# Binder mutations against immunity protein 50

The target is immunity protein 50 of a polymorphic toxin system from Micromonosporaceae, possibly a single domain of it.

Target sequence: MTTPSRIDLPWRSGRGFRVWRYGVGHSQLLLRSPGDGERPSFHILFEAVEFMKLRRGYPDLVLRLAADDERAEFAELDSLTVPQLHVVLASPERTGFVACSRVTVRRIADPSTDSPDAGEVVLSMSRRTGTA

Starting minibinder: MFIYKFIYSDENIKFELYIDDDDKYKLLVEEFDDDDIEIYLISKNLEVEINDDNTATVEYKGKIYKLYKQ

Predicted complex (target, then binder):
Amino acid sequence: MTTPSRIDLPWRSGRGFRVWRYGVGHSQLLLRSPGDGERPSFHILFEAVEFMKLRRGYPDLVLRLAADDERAEFAELDSLTVPQLHVVLASPERTGFVACSRVTVRRIADPSTDSPDAGEVVLSMSRRTGTA
Amino acid sequence: MFIYKFIYSDENIKFELYIDDDDKYKLLVEEFDDDDIEIYLISKNLEVEINDDNTATVEYKGKIYKLYKQ
Repeated sequence: MTTPSRIDLPWRSGRGFRVWRYGVGHSQLLLRSPGDGERPSFHILFEAVEFMKLRRGYPDLVLRLAADDERAEFAELDSLTVPQLHVVLASPERTGFVACSRVTVRRIADPSTDSPDAGEVVLSMSRRTGTA
Repeated sequence: MFIYKFIYSDENIKFELYIDDDDKYKLLVEEFDDDDIEIYLISKNLEVEINDDNTATVEYKGKIYKLYKQ
């Protein structure tokens, strides 16, 4: 199968990420790998989060969909009528789990920019709605 | 949207209980362990009781906590 131009999971970031903000009132989770003026910052935004089980940081993060043998980690969501993305935050000594409707990775070249939409989208994946 | 928030915090654990305009609950749990934090968001199988005195009772891992409305 030919790889589409759109970026897919898994994503091997090569960077450490930390939980930066979790805004339960807006059902959002933000992870960040800060840059240093010569390297860009990366942001991972999860939207419409229904479940998470996390540690504070993930060195050498790999972002991927859950495997079949990880389904039990999301079992409390079996009663939801709308399927969720089951995202795994994999790293050498710890694994995190997030159920959400969309995950977006952005590269932010200029850390002085305050615009939330300024970065280049590296990856975006949404749950399938099953219609049109 | 979540319209009410109840909080409990001590040196070992923090709870934030959110209730939306459909009376659905989400519980944010932070468990503190020396140098690390485990963070959970739980929306199902919650053992929660809203009390008349602007508090909520949460049972978590066999312990009962009283949360205070913000």

All structures and effects described here are computational predictions, not experimental measurements.

## Strands 3 and 4 and the adjoining loop

Round 1 applies E30F/I39W to the starting design, the first incumbent. Binder Glu30 hydrogen-bonds to target Tyr22, while binder Ile39 packs against target Val19 and Tyr22 and pairs its backbone with Leu54. The result is a predicted loss. Trp39 keeps the Val19 contact and backbone bond, but neither new ring engages Tyr22. Tryptophan may be too bulky here.

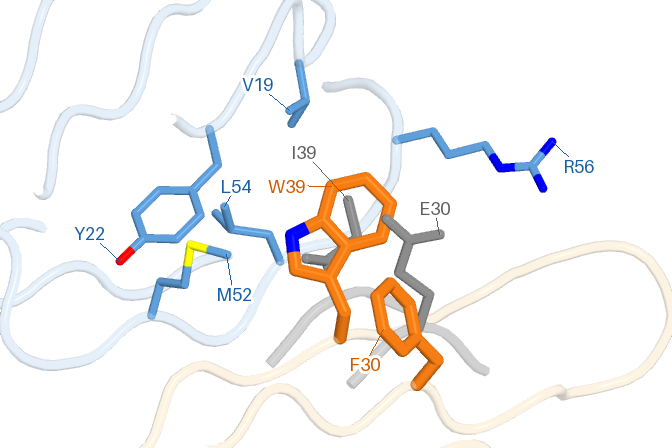
E30F/I39W near target Val19, Tyr22 and Leu54, with old side chains gray, new ones orange and target residues blue. Each close-up shows one of several predicted models, with close polar atoms joined by dashes; the text goes by what most predictions agree on, which may be fewer bonds.

Round 2 tests S43T/K44R in the loop after strand 4. Binder Ser43 hydrogen-bonds to the backbone of target Glu50, and binder Lys44 lies against target Glu76 and Leu80. A predicted gain makes this the incumbent. Thr43 keeps the backbone bond, adds one to the Glu50 side chain and packs against it, while Arg44 retains lysine's partners. Threonine's methyl may help position its hydroxyl, though either mutation could be responsible.

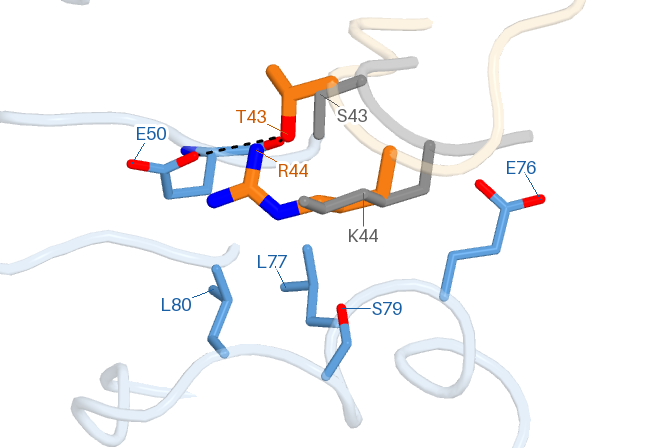
S43T/K44R beside target Glu50, Glu76 and Leu80.

In round 3, D36E/I37K alters binder Asp36, salt-bridged to target Arg94, and binder Ile37, packed on target Arg56. The pair gives a predicted loss. Glu36 preserves the bridge and reaches target Arg55, but Lys37 brings a positive charge close to Arg56, making repulsion a likely cause.

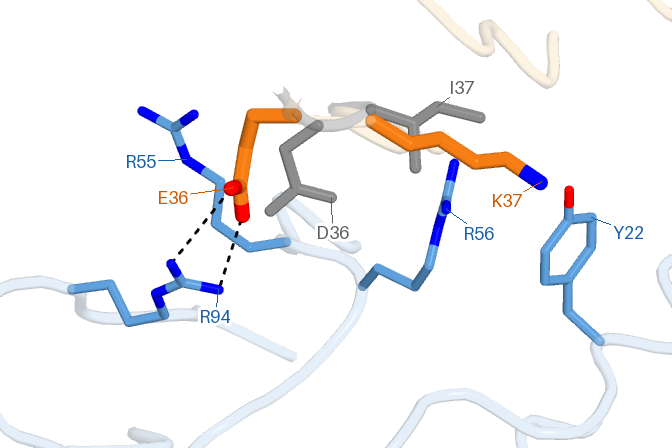
D36E/I37K among target Arg55, Arg56 and Arg94.

Round 4 introduces I39N/I42V. Binder Ile39 contacts target Tyr22 and Leu54, whereas binder Ile42 only grazes target Glu76. A loss is predicted, and the binder shifts position. Asn39 hydrogen-bonds to target Arg55, Val42 takes up Tyr22 and Met52, and the bridge to Arg94 disappears. A polar residue at 39 may fail to hold the strand in register.

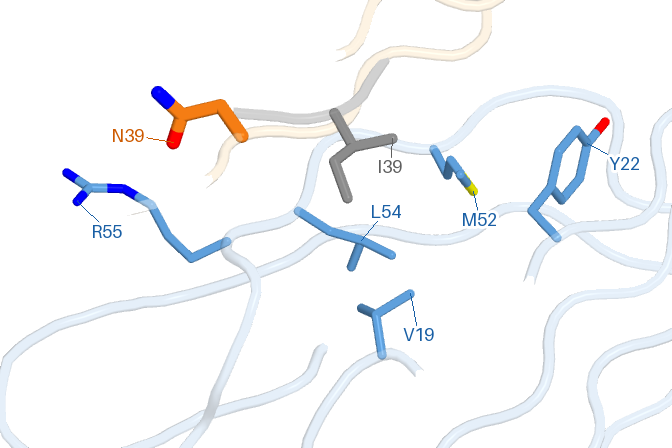
I39N near target Tyr22, Leu54 and Arg55.

## The surface around target Tyr22 and Val24

Round 5 combines F2Y/D21K. Binder Phe2 rests on target Val24 and Gly25, and binder Asp21 has no persistent partner. The prediction is essentially unchanged, so the incumbent stays. Tyr2 touches only Gly25 and Lys21 finds no lasting contact, suggesting that both positions are peripheral.

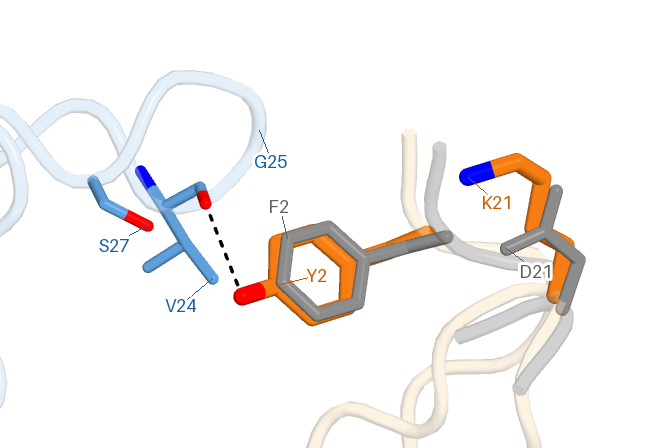
F2Y/D21K with target Val24, Gly25 and Ser27.

F2E/Y18F, in round 6, changes two binder rings that lie on target Val24. Neither a gain nor a loss is predicted. Glu2 leaves the interface, while Phe18 maintains the packing. The ring at 2 and the hydroxyl at 18 both appear dispensable.

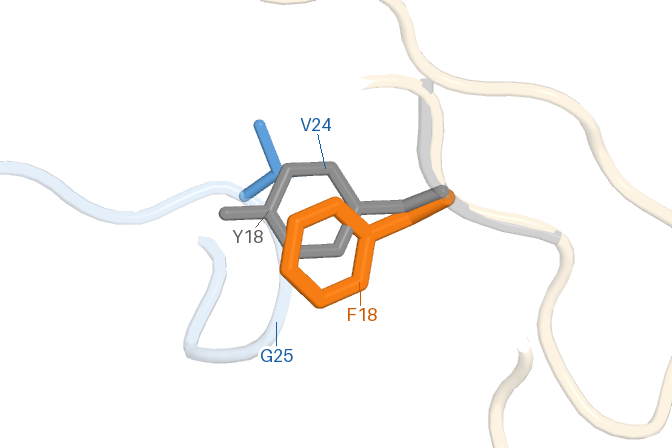
Y18F beside target Val24 and Gly25.

Round 7 tries K26R/E30K. Binder Lys26 packs on target Val24 and hydrogen-bonds to Ser27, and binder Glu30 bonds to target Tyr22. Again the prediction holds level. Arg26 merely brushes Tyr22 and Ser27, and Lys30 has no stable partner, so the original hydrogen bonds probably contribute little.

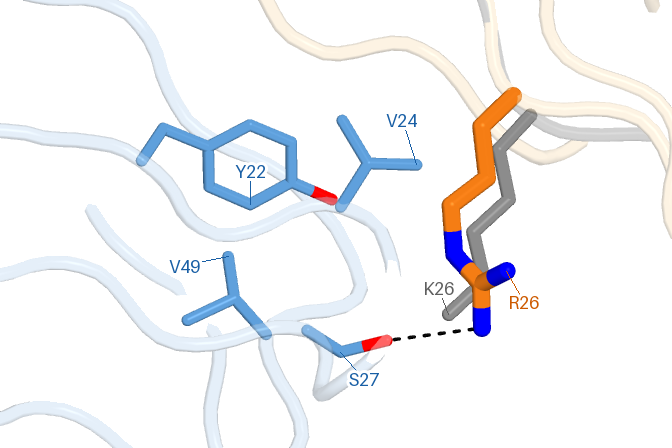
K26R near target Tyr22, Val24 and Ser27.

In round 8, L28V/R44N shortens binder Leu28, which covers target Tyr22 and Val24, and binder Arg44, which lies on target Glu76 and Leu80. This brings a predicted loss. Val28 reaches only Tyr22. Asn44 hydrogen-bonds to target Ser79 and the Glu76 backbone but leaves Leu80. The new bonds apparently do not repay the packing surrendered.

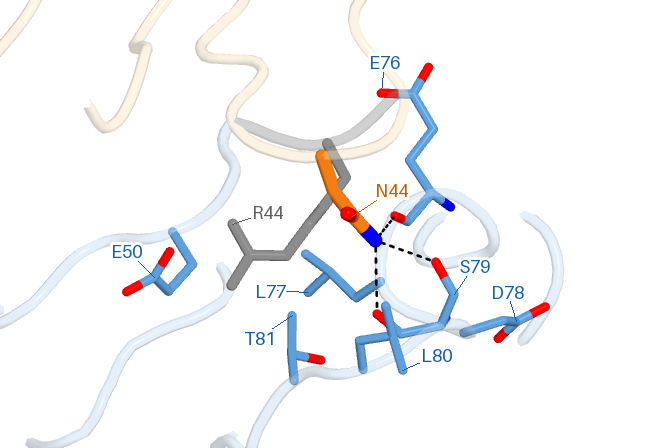
R44N with target Glu76, Ser79 and Leu80.

## Strand 4 along the target's sheet

Round 9 makes E38F/I39T. Binder Glu38 forms a salt bridge with target Arg55, and binder Ile39 packs on target Tyr22. The predicted loss is large. Phe38 touches Arg55 without offsetting its charge, and Thr39 keeps the backbone bond to Leu54 but loses Tyr22. Both changes may matter, and every replacement of Ile39 so far has accompanied a loss.

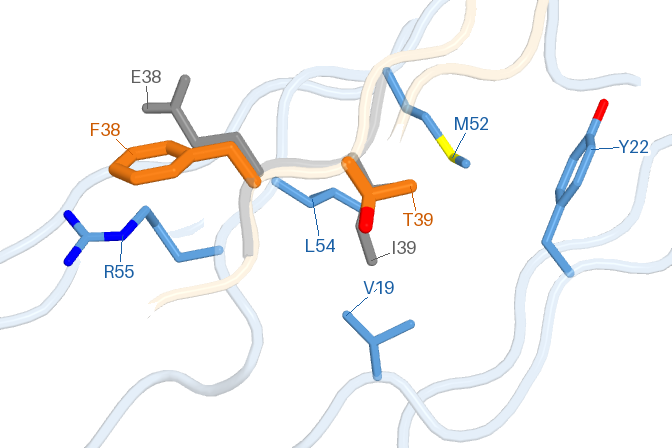
E38F/I39T near target Tyr22, Leu54 and Arg55.

Round 10 pairs I37L/L41A. Binder Ile37 lies on target Arg56, while binder Leu41 sits among target Val24, Val49 and Met52 and pairs with the Met52 backbone. A large predicted loss follows. Leu37 only skims target Arg55, and Ala41 hardly reaches Met52. Alanine probably leaves a hydrophobic pocket empty, although the change at 37 may also contribute.

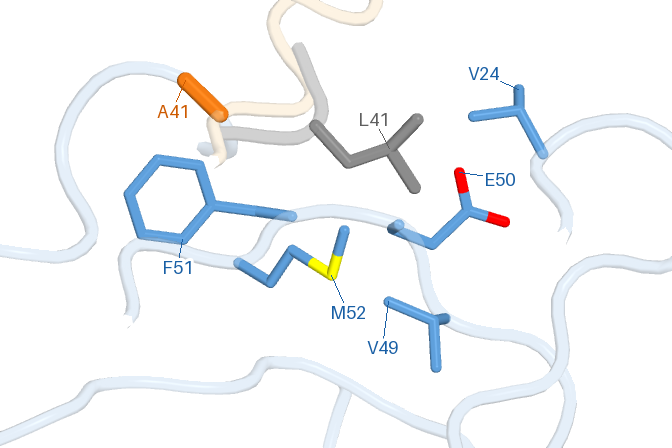
L41A with target Val24, Val49 and Met52.

Y18R/I37F, in round 11, replaces binder Tyr18 on target Val24 and binder Ile37 on target Arg56. It produces a large predicted loss. Both contacts survive and Arg18 adds a bond to the target Gly25 backbone, although binder Lys26 leaves Val24. The contacts explain little here. One possibility is that position 37 prefers a β-branched side chain, which suits strand geometry.

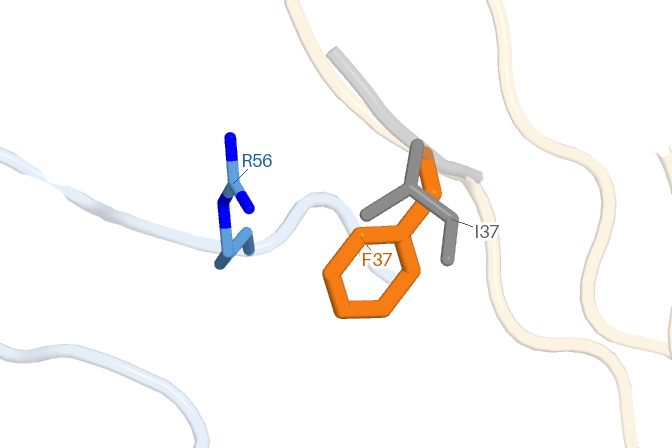
I37F against target Arg56.

## Strand 3 and its neighbors

Round 12 tests Y18N/E30F, where binder Tyr18 touches target Val24 and binder Glu30 bonds to target Tyr22. No appreciable change is predicted. Asn18 still meets Val24, Phe30 has no steady partner, and binder Leu41 takes over Tyr22 from Ile39. Because Phe30 is tolerated here, Trp39 becomes the likelier cause of the loss in round 1.

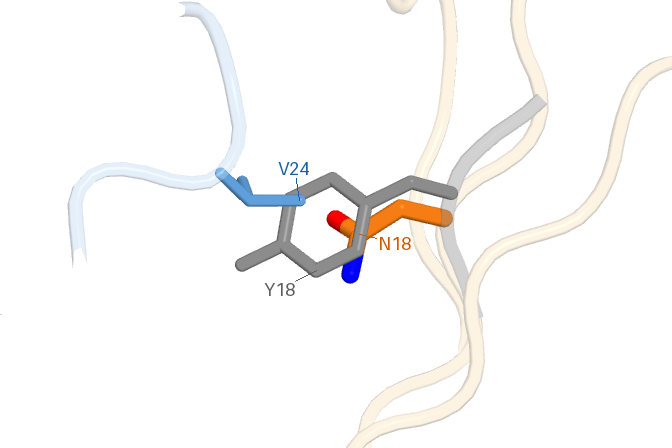
Y18N beside target Val24.

Round 13 introduces K26L/R44L. Binder Lys26 contacts target Val24 and Ser27, and binder Arg44 spans target Glu76 and Leu80. The outcome is a large predicted loss. Leu26 retains only Val24 and Leu44 only Leu80, while binder Leu41 loses target Val49. Removing the positive charge beside acidic Glu76 is a plausible cause.

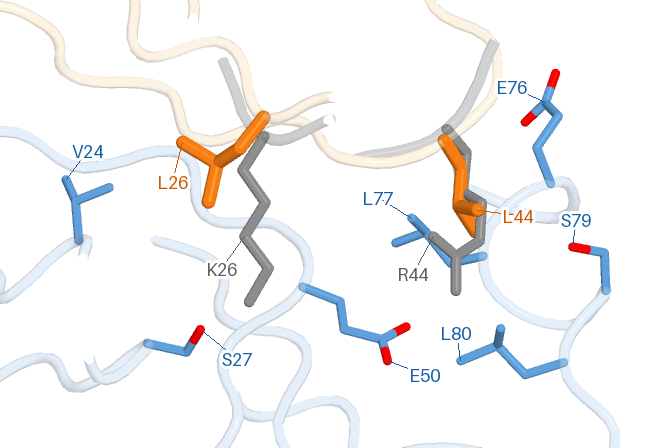
K26L/R44L with target Val24, Ser27, Glu76 and Leu80.

In round 14, K26I/L28F changes binder Lys26 again, along with binder Leu28 on target Tyr22 and Val24. The design is predicted to be on par with the incumbent, which stays. Ile26 keeps Val24 without the Ser27 bond, and Phe28 packs on target Tyr22 and Met52. Position 26 thus accepts a hydrophobic residue, pointing to Leu44 as the main problem in round 13.

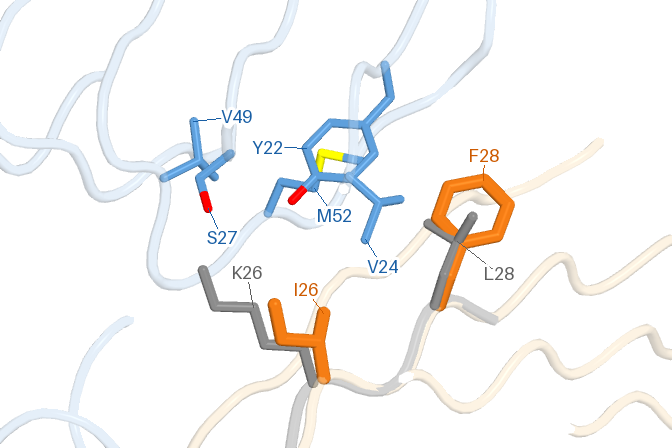
K26I/L28F near target Tyr22, Val24 and Met52.

Round 15 applies L28N/E30L to two binder residues that meet target Tyr22, one by packing and one by hydrogen bond. A large loss is predicted, and the binder cannot be placed reliably, so new contacts are unknown. Since position 30 has tolerated other residues, the likelier cause is polar Asn28 facing a hydrophobic patch.

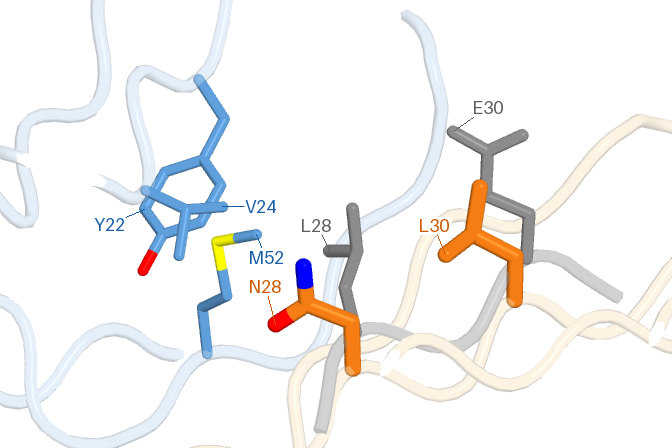
L28N/E30L with target Tyr22, Val24 and Met52.

## The ends of strand 4

Round 16 combines M1H/D36Y. Binder Met1 scarcely reaches target Gly25, while binder Asp36 bridges to target Arg94. These mutations incur a large predicted loss. His1 remains marginal, and Tyr36 lies on target Arg55 with no salt bridge. The target's cluster of arginines probably favors an acid at 36.

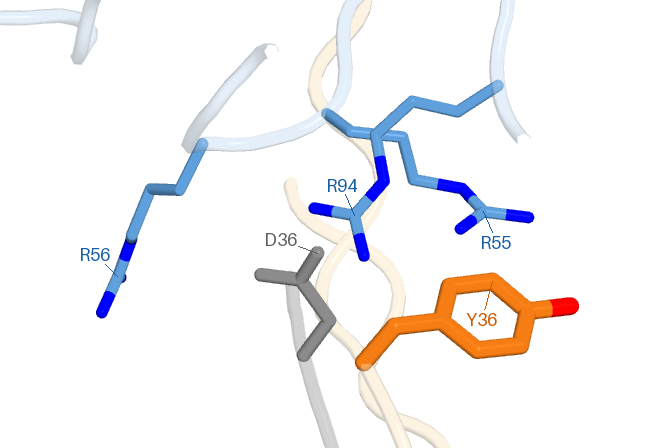
D36Y among target Arg55, Arg56 and Arg94.

T43V/R44V, in round 17, alters binder Thr43, hydrogen-bonded to target Glu50, and binder Arg44 on target Glu76 and Leu80. Here too the predicted loss is large. The valines touch the same residues, but the bonds to Glu50 vanish. Valine resembles threonine in shape, so the missing hydroxyl, the missing charge at 44, or both probably account for the result.

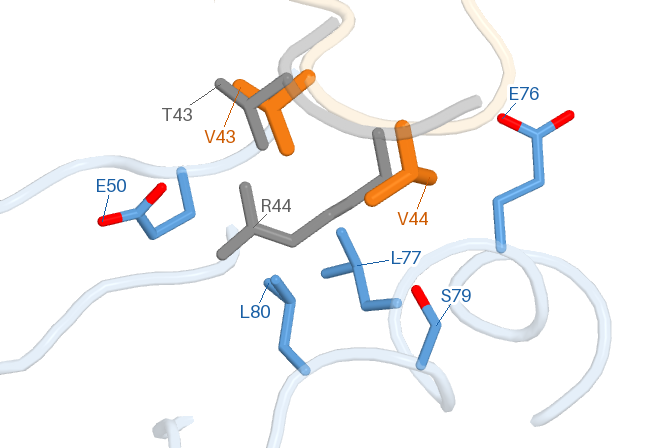
T43V/R44V beside target Glu50, Glu76 and Leu80.

Round 18 makes I37V/N45G. Binder Ile37 packs on target Arg56, and binder Asn45 makes glancing contact with target Glu76. The pair yields a predicted gain and becomes the incumbent. Val37 keeps Arg56 and Gly45 stays marginal, but binder Ile42 now packs on target Phe51 and binder Arg44 on target Leu77. Glycine may let the loop settle closer while valine preserves β-branching, though their effects are not separated.

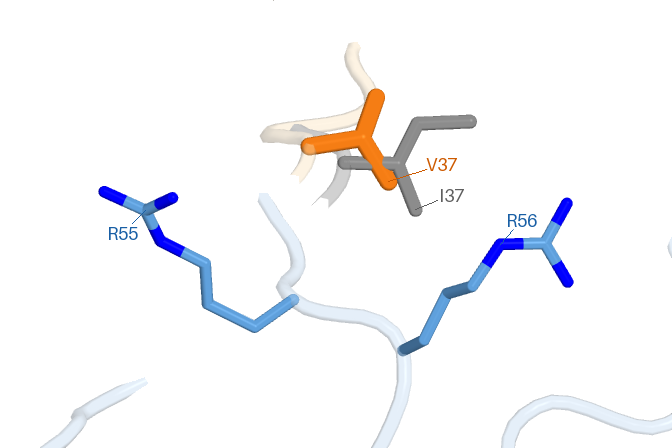
I37V near target Arg55 and Arg56.

Round 19 tries E30Y/V37E, replacing binder Glu30 at target Tyr22 and binder Val37 at target Arg56. The prediction is a loss. Tyr30 finds no lasting partner, while Glu37 gains a salt bridge and a backbone bond to Arg56. However, binder Asp33 loses its bridge to target Arg55, and binder Ile42 leaves target Phe51. The new charge pair apparently does not compensate.

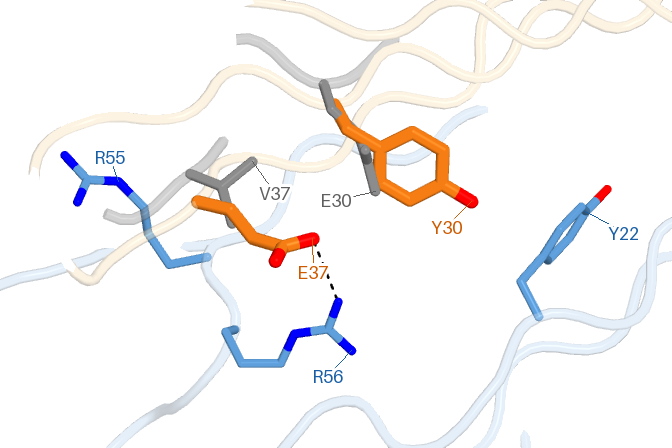
E30Y/V37E with target Tyr22, Arg55 and Arg56.

## The interface as a whole

The best design comes from round 18 and carries I37V/S43T/K44R/N45G. It shows a large predicted gain over the start, with a confidently modelled interface.

Final sequence: MFIYKFIYSDENIKFELYIDDDDKYKLLVEEFDDDDVEIYLITRGLEVEINDDNTATVEYKGKIYKLYKQ

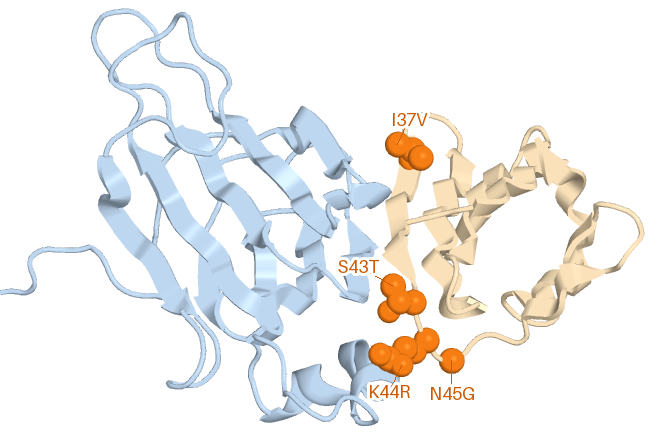
The final complex, with the target pale blue, the binder pale orange and side chains that differ from the start as orange spheres.

Because mutations were tested in pairs, preferences at single positions are inferences. The predictions favor a binder strand that pairs with the backbone of target Met52 and Leu54, with Ile39 and Leu41 covering target Tyr22, Val49 and Met52. A sizable hydrophobic residue at binder position 28, leucine or phenylalanine, completes this patch.

At one end of the strand, they favor acids at binder positions 36 and 38, facing target Arg55 and Arg94, and a compact β-branched residue at 37 against target Arg56. At the other, they favor threonine at 43 for target Glu50, a long basic residue at 44 along the target's Glu76 to Leu80 segment, and possibly glycine at 45. Binder positions 2, 18, 21, 26 and 30 accept at least some substitutions without benefit.

The predictions argue against shrinking Leu41, polar residues at 28 or 39, tryptophan at 39, charged or bulky residues at 37, aromatic replacements for the acids at 36 and 38, and purely hydrophobic residues at 43 and 44.